# Mutational analysis of a minibinder against an Oscillospiraceae lysophospholipase L1

The target was lysophospholipase L1 from unclassified Oscillospiraceae, possibly a single domain of it.

Target sequence: MCVSEKEIATYNALNRLSRRDSVVILGSTYFREMPVGELKQAFGILSDIYNRSLTDLSVFEAKDIAVDIVSEMSPRKLILQLGETDLRSGKHTVDEVIEEIDSIVRELHKTDKSVQIVLVSLNNIPDRAIEEDYNRKLEKLSRRCKALFADISSDEQDDKCHIQAFRMLRFFMSDDRLLQIL

Starting minibinder sequence: GSEELRRAIRRFLREAKRSPERFVLDSHRVESDGRLYALILEYDSRERMLTIHLYDIDRRTLRFIIVAEGEDPIEAIYERFGFSGDIKLLR

Modelled complex:
Amino acid sequence: MCVSEKEIATYNALNRLSRRDSVVILGSTYFREMPVGELKQAFGILSDIYNRSLTDLSVFEAKDIAVDIVSEMSPRKLILQLGETDLRSGKHTVDEVIEEIDSIVRELHKTDKSVQIVLVSLNNIPDRAIEEDYNRKLEKLSRRCKALFADISSDEQDDKCHIQAFRMLRFFMSDDRLLQIL
Amino acid sequence: GSEELRRAIRRFLREAKRSPERFVLDSHRVESDGRLYALILEYDSRERMLTIHLYDIDRRTLRFIIVAEGEDPIEAIYERFGFSGDIKLLR
């Protein structure tokens, strides 16, 4: 499944207006639909945050797209959630998806050694066992590739609400001072 | 110990409920079984909702739980974050 050339063209145009050293979000449909601008305003976040998520983005398409769109922006922090499309389709195993994310992270660091990457768990995979296996392996990957890990998956109470995900993720979007411990 | 943390959370909730701010945050450095964490308390006065974020400093992993009205925050921390040892509140 191919990502929209229109969305890509829009992001390339918007990149000419974007600020360097910002926070960038790269995900698939879940993050594409997240109203980041409104949530940023509601939570009073002053940082420059750019959503570059693409509808139906597959991990097997993302390496080139991540390098082209995101690296041009020189982000200080990249919030990365991938695998949604691939695991929802059922065409790929968790291990195949994790291996590709590992490759994407290495390519991003090859291009920009200083970017801090936050790997984000999935919370919208219908098969809970697949979702849990993925999230467990993604957390292990984050330790191997020296990335941060954000677990937005719900225990059993809430659905895949964008508000709760953003509430937690905003600690990576602002000055991270609440995460700094003496 | 966990009783000192319980008192800190109770103090936080009292102050947060009296605050004019919609979002009230406080953070604590804690230790359990030799591992260091940041425990971030967040109260949303409009939703009347306590969210507790746990940042595992060594693993650089952030998780959260939502504590329901009437639920014991310490039991929620132990059960849902999976603590088994004492939780020592640090400075």

All structures and binding outcomes described here were computed rather than measured, and experiments might show otherwise.

## Trial 1: F64V

In the starting design, which served as the first baseline, Phe64 on the binder's fourth strand lay against the target's Ile152 and Met168. With valine in its place, the design was a far poorer predicted binder, and the mutation was discarded.

Val64 reached only Met168. Other contacts rearranged, and the binder's Glu42 lost its salt bridge to target Arg167. Valine was probably too short to fill the hydrophobic space the ring had occupied.

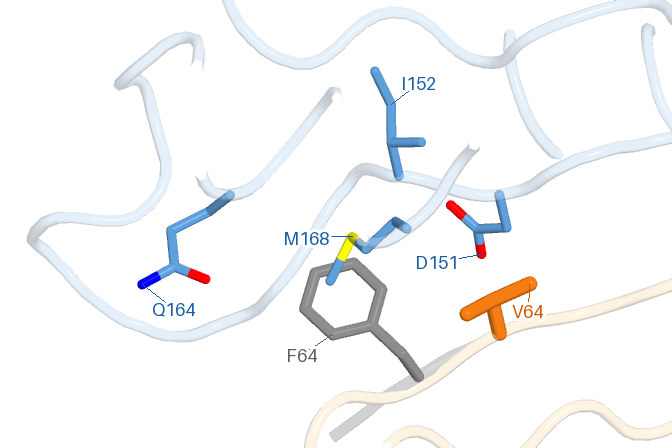
The F64V mutation near target Ile152 and Met168, with the old side chain in gray, the new one in orange and target residues in blue. Throughout, dashed lines are the polar contacts of just the one model drawn; the text follows the consensus of the predictions, so the two can differ.

## Trial 2: L62E and F64L

Both mutations fell on the fourth strand. Leu62 had formed backbone hydrogen bonds with target Phe149 and Asp151 while its side chain met Met168, Phe171 and Phe172; Phe64 had touched Ile152 and Met168. The pair underperformed the baseline in silico and was not kept.

The binder shifted on the target, position 62 lost its backbone pairing, and both new residues touched only Met168. Placing a carboxylate among hydrophobic side chains was plausibly costly, but its effect could not be separated from that of removing the ring.

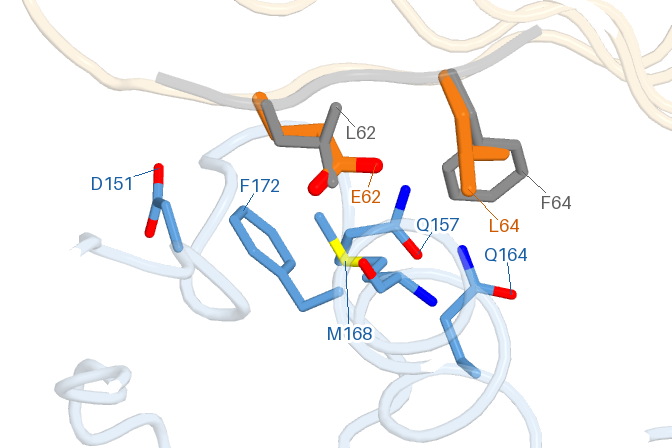
L62E and F64L near target Asp151, Met168 and Phe172, with the old binder superimposed on the new pose.

## Trial 3: Y55F

Tyr55, on the binder's third strand, rested against target Leu148 and Leu179. Removing its hydroxyl left predicted binding about the same, and the baseline was retained.

Phe55 kept Leu148 and exchanged Leu179 for Leu182. The ring, rather than the hydroxyl, appeared to be what these leucines accommodated.

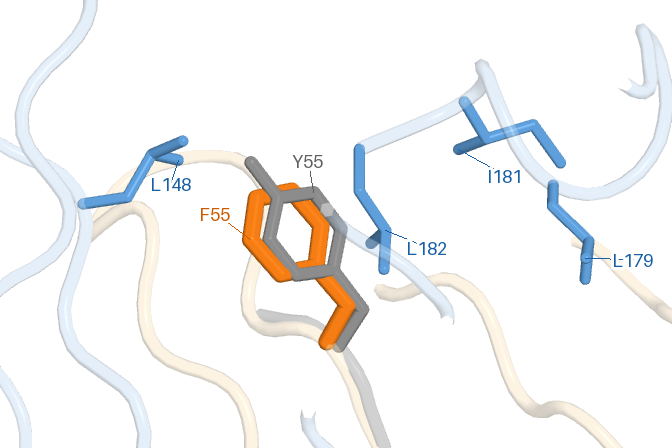
Y55F beside target Leu148, Leu179 and Leu182.

## Trial 4: I66S

This mutation put serine in place of the fourth strand's Ile66, which had contacted target Gln164. The variant performed much like the baseline in silico and was not adopted.

Ser66 formed hydrogen bonds with target Asp155 and Gln164, while the binder's Arg60 lost its hydrogen bond to the backbone of target Lys146. The new polar contacts may simply have offset what was lost.

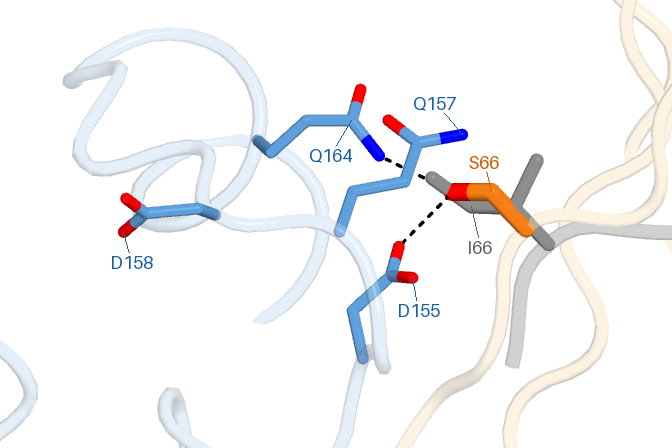
I66S near target Asp155 and Gln164.

## Trial 5: R29I and R80Y

Two peripheral binder arginines were replaced together. Arg29, on the first strand, had only grazed target Ile181 and Leu182, and Arg80, on the second helix, had just reached Asp155. The double mutant was predicted to bind more weakly and was set aside.

Neither new residue maintained contact with the target. Losing positive charge near the acidic loop around Asp155 may have mattered, although such marginal contacts explained little and neither mutation could be blamed individually.

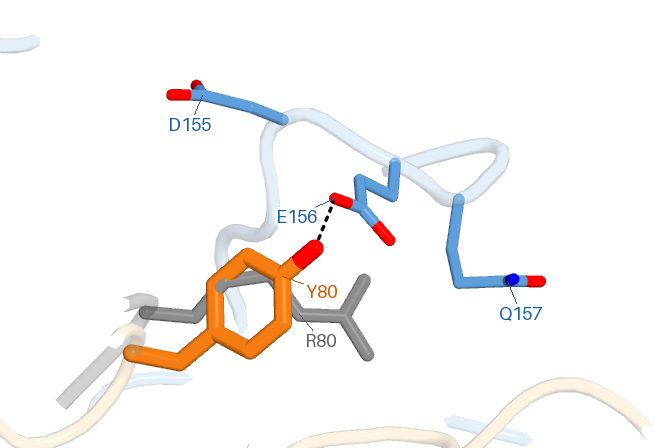
R80Y near target Asp155, Glu156 and Gln157.

## Trial 6: A38L and L62M

Ala38, on the binder's second strand, had touched target Ile181. Leu62 had paired with the backbone of Phe149 and Asp151 and nestled against Met168, Phe171 and Phe172. Together, A38L and L62M were predicted to boost binding, and this design became the baseline.

Met62 preserved the leucine's contacts and also reached target Leu182, which Leu38 now touched in place of Ile181. The binder's Phe64 gained contact with target Ser154. The longer side chains probably filled the hydrophobic surface more completely, though the credit could not be divided between them.

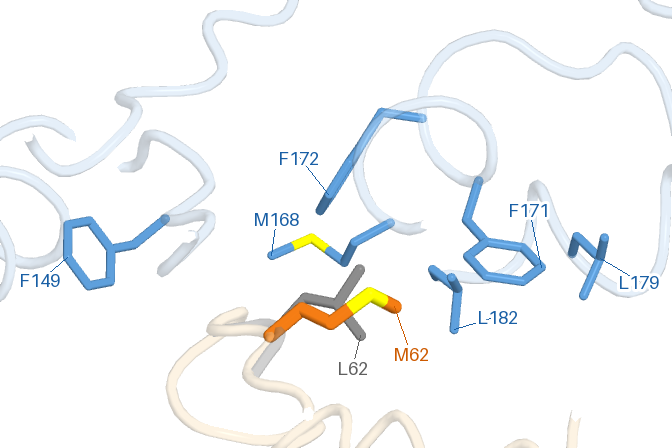
L62M among target Met168, Phe171, Phe172 and Leu182.

## Trial 7: R60Y

Arg60, on the binder's fourth strand, paired with the backbone of target Phe149, leaned on Leu148 and hydrogen-bonded to the backbone of Lys146. Substituting tyrosine gave a poorer predicted binder, so arginine stayed.

Tyr60 retained the Phe149 and Leu148 contacts but not the bond to Lys146. Arginine's long, flexible hydrogen-bond donor may have suited this loop better. That bond had also disappeared in trial 4 without a net penalty, however, so it may not have been the whole explanation.

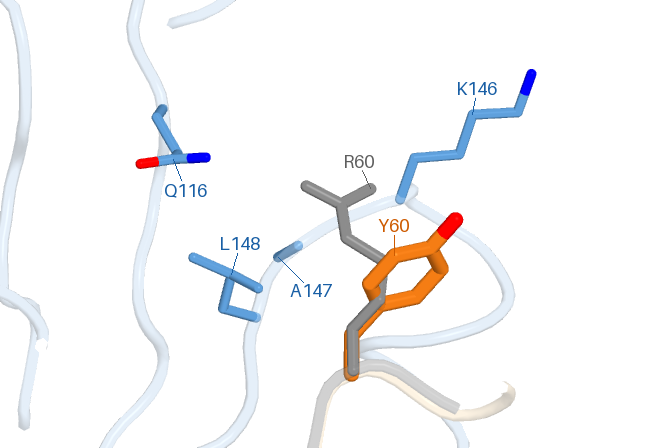
R60Y next to target Lys146 and Leu148.

## Trial 8: M62I

The binder's Met62, which contacted target Met168, Phe171, Phe172 and Leu182, was changed to isoleucine. This was predicted to diminish binding and was rejected.

Ile62 kept the backbone pairing and gained target Ala150, but fell short of Leu182. The binder's Glu42 and Thr51 also stopped resting against target Arg167. Branching close to the backbone probably fitted the pocket less well than methionine's pliable chain.

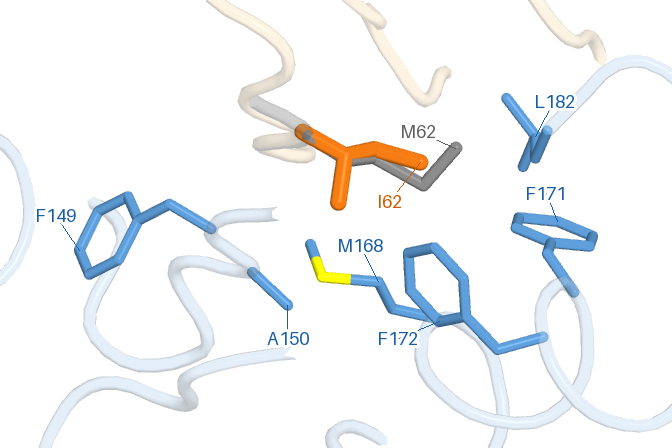
M62I among target Ala150, Met168, Phe171, Phe172 and Leu182.

## Trial 9: H53I

His53, on the binder's third strand, touched target Arg167, Met168 and Phe171. With isoleucine there, the design was predicted to bind far more weakly, and the baseline stood.

Ile53 contacted only Phe171, and the binder's Leu25 and Ile40 both lost their hold on that residue. The flat, polar imidazole seemed to fit between charged and hydrophobic neighbors in a way that an aliphatic side chain could not.

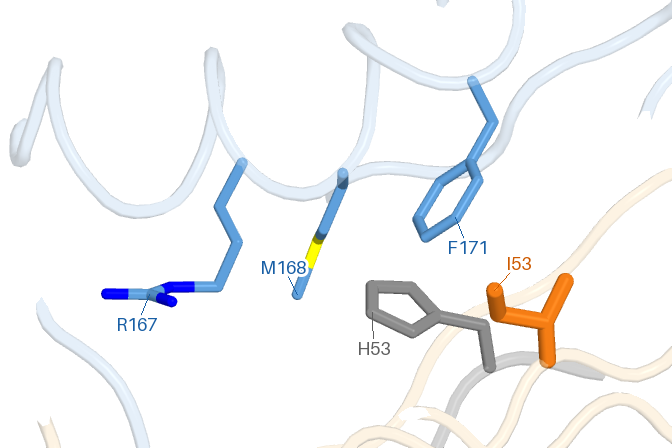
H53I facing target Arg167, Met168 and Phe171.

## Trial 10: F23Y

A hydroxyl was added to Phe23, a first-strand binder residue that lay against target Phe43. The result was neither a better nor a poorer predicted binder, and phenylalanine was kept.

Tyr23 preserved the aromatic contact, suggesting that either ring served. The binder's Thr51 lost contact with target Arg167 at no evident cost.

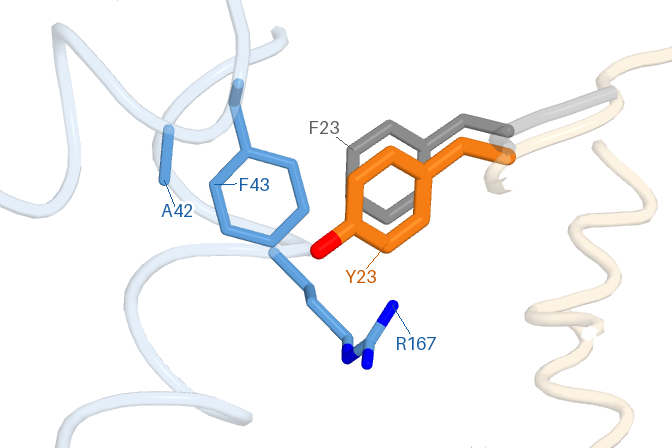
F23Y beside target Ala42 and Phe43.

## Trial 11: I40A

Ile40, on the binder's second strand, met the ring of target Phe171. Truncating it to alanine produced a design that underperformed in silico and was dropped.

Ala40 still touched Phe171, so no partner was lost outright. A methyl group presumably buried less of the ring and gave less support to neighboring binder side chains.

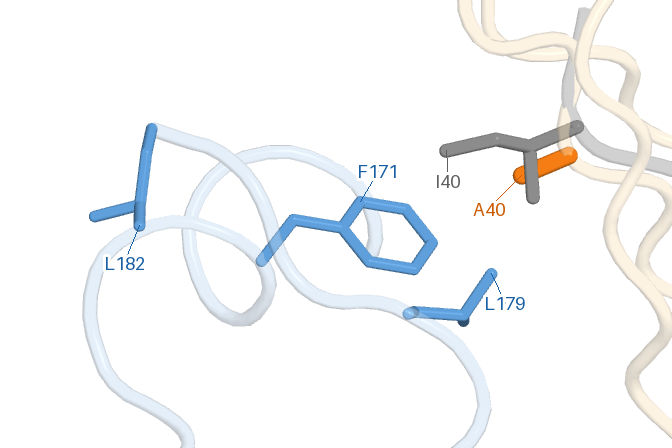
I40A near target Phe171.

## Trial 12: M62W

Tryptophan was introduced at binder position 62, where methionine lay among target Met168, Phe171, Phe172 and Leu182. The mutation was predicted to diminish binding greatly and was not carried forward.

Trp62 kept the backbone pairing and both phenylalanines, and reached Leu179, but lost Met168 and Leu182. The salt bridge from the binder's Glu42 to target Arg167 also broke. The rigid indole was probably too bulky, which, alongside the isoleucine result, suggested that shape mattered here as well as hydrophobicity.

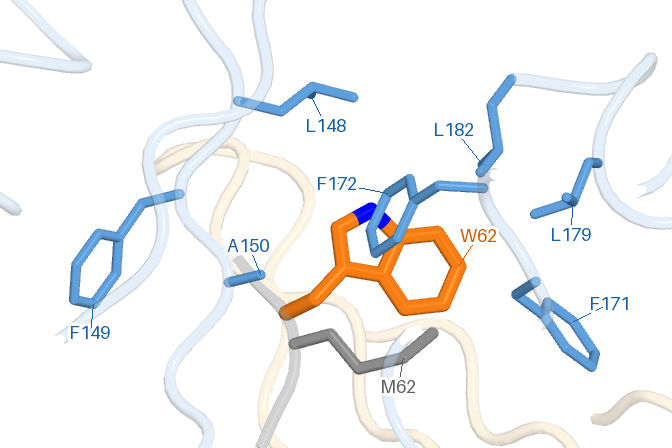
M62W among target Phe171, Phe172, Leu179 and Leu182.

## Trial 13: R80M

In the current baseline, Arg80 on the binder's second helix lay against target Glu156 and formed a salt bridge with it. A methionine variant was predicted to bind more weakly and was discarded.

Met80 made no persistent contact with the target. Because methionine is long but uncharged, the result pointed to a role for positive charge beside this acidic loop, consistent with trial 5.

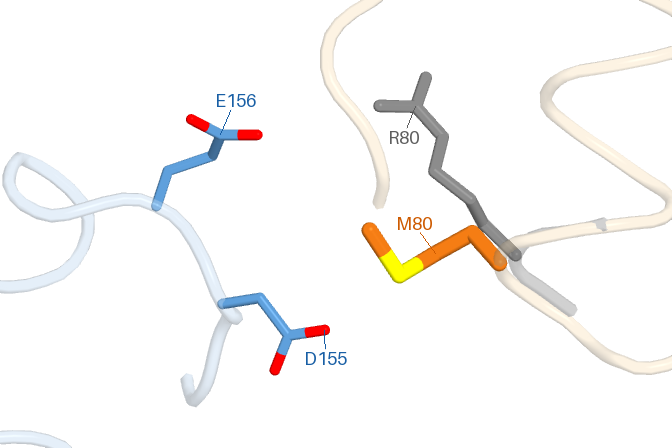
R80M near target Asp155 and Glu156.

## Trial 14: Y55F

Y55F was examined in the background containing Leu38 and Met62, where the binder's Tyr55 touched target Leu148 and Leu182. Predicted binding was essentially unchanged, and tyrosine remained.

Phe55 kept both partners and added Ile181. As in trial 3, the hydroxyl appeared dispensable, and the extra contact brought no discernible benefit.

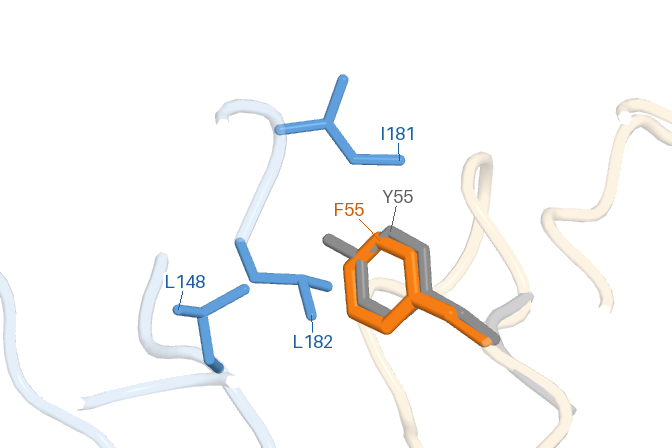
Y55F beside target Leu148, Ile181 and Leu182.

## Trial 15: E42D and H53M

Glu42, on the binder's second strand, had rested against target Arg167 and formed salt bridges with Arg167 and Arg170. His53 had contacted Arg167, Met168 and Phe171. Mutating both gave a poorer predicted binder, leaving the baseline in place.

Asp42 held only the Arg170 salt bridge, Met53 touched only Phe171, and the binder's Met62 lost target Met168. The resemblance to H53I made the loss of histidine a plausible cause, but this trial alone could not establish that.

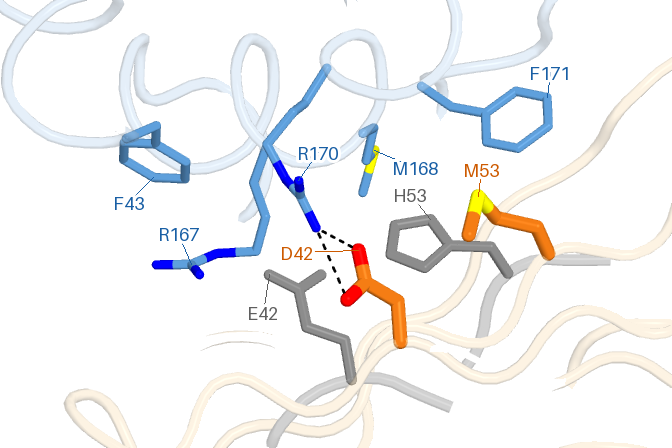
E42D and H53M near target Arg167, Met168, Arg170 and Phe171.

## Trial 16: E42R

The charge of the binder's Glu42, the salt-bridge partner of target Arg167 and Arg170, was reversed. The variant underperformed the baseline by a wide margin in silico and was rejected.

The complex could not be modelled reliably, so no new contacts could be assigned. Repulsion between the introduced arginine and the target's arginines was the likely cause.

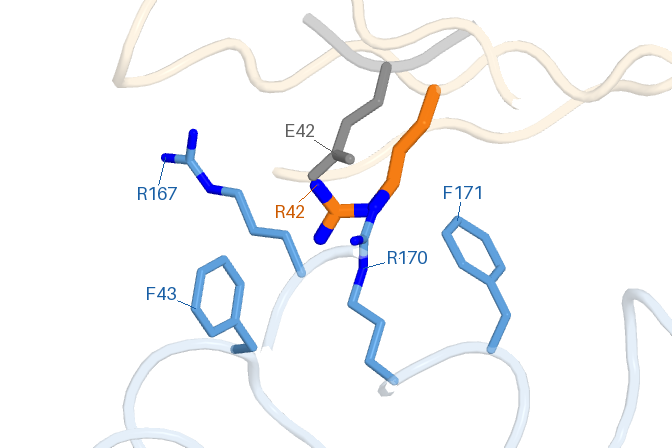
E42R near target Arg167 and Arg170.

## Trial 17: E42D

The binder's Glu42, bridging target Arg167 and Arg170, was shortened to aspartate with His53 left intact. This design was predicted to bind more tightly and became the baseline.

Asp42 still lay against Arg167 but formed a salt bridge only with Arg170, while the binder's Asp44 paired with Arg167. The contacts alone did not explain the gain, though a shorter, less mobile acid may have fitted more comfortably. The result also implicated H53M, at least in this pairing, in the decline in trial 15.

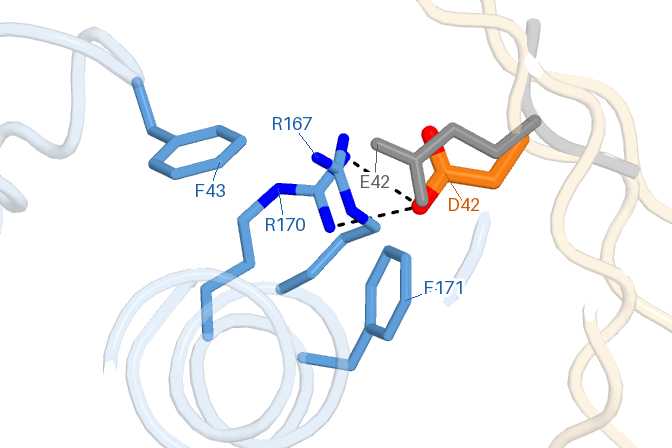
E42D near target Arg167 and Arg170.

## The final design and the target's preferences

The best design carried A38L, E42D and L62M. It was a far better predicted binder than the starting design, and its interface was modelled with confidence.

Final sequence: GSEELRRAIRRFLREAKRSPERFVLDSHRVESDGRLYLLILDYDSRERMLTIHLYDIDRRTMRFIIVAEGEDPIEAIYERFGFSGDIKLLR

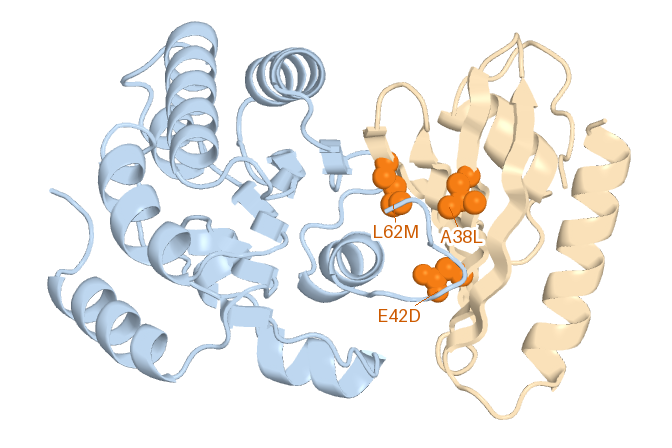
The final complex, with the target in pale blue, the binder in pale orange and the side chains that differ from the start as orange spheres.

The predictions favored a binder whose fourth strand paired with the backbone of target Phe149 and Asp151 and whose sheet covered the hydrophobic patch of Met168, Phe171 and Phe172. On the binder, this meant a flexible methionine at 62, phenylalanine at 64, histidine at 53 and a substantial aliphatic residue such as isoleucine at 40. Leucine at 38 was never tested alone and made no clear target contact in the final model.

Around this core, the predictions favored an acid at binder position 42, preferably aspartate, facing target Arg167 and Arg170, and arginines at 60 and 80, near the Lys146 backbone and the acidic Glu156 loop respectively. Positions 23 and 55 accepted either phenylalanine or tyrosine, and 66 either isoleucine or serine. The changes to avoid, according to the predictions, were positive charge at 42, isoleucine or tryptophan at 62, aliphatic replacements for His53, smaller side chains at 40 or 64, and uncharged substitutes for Arg60 or Arg80.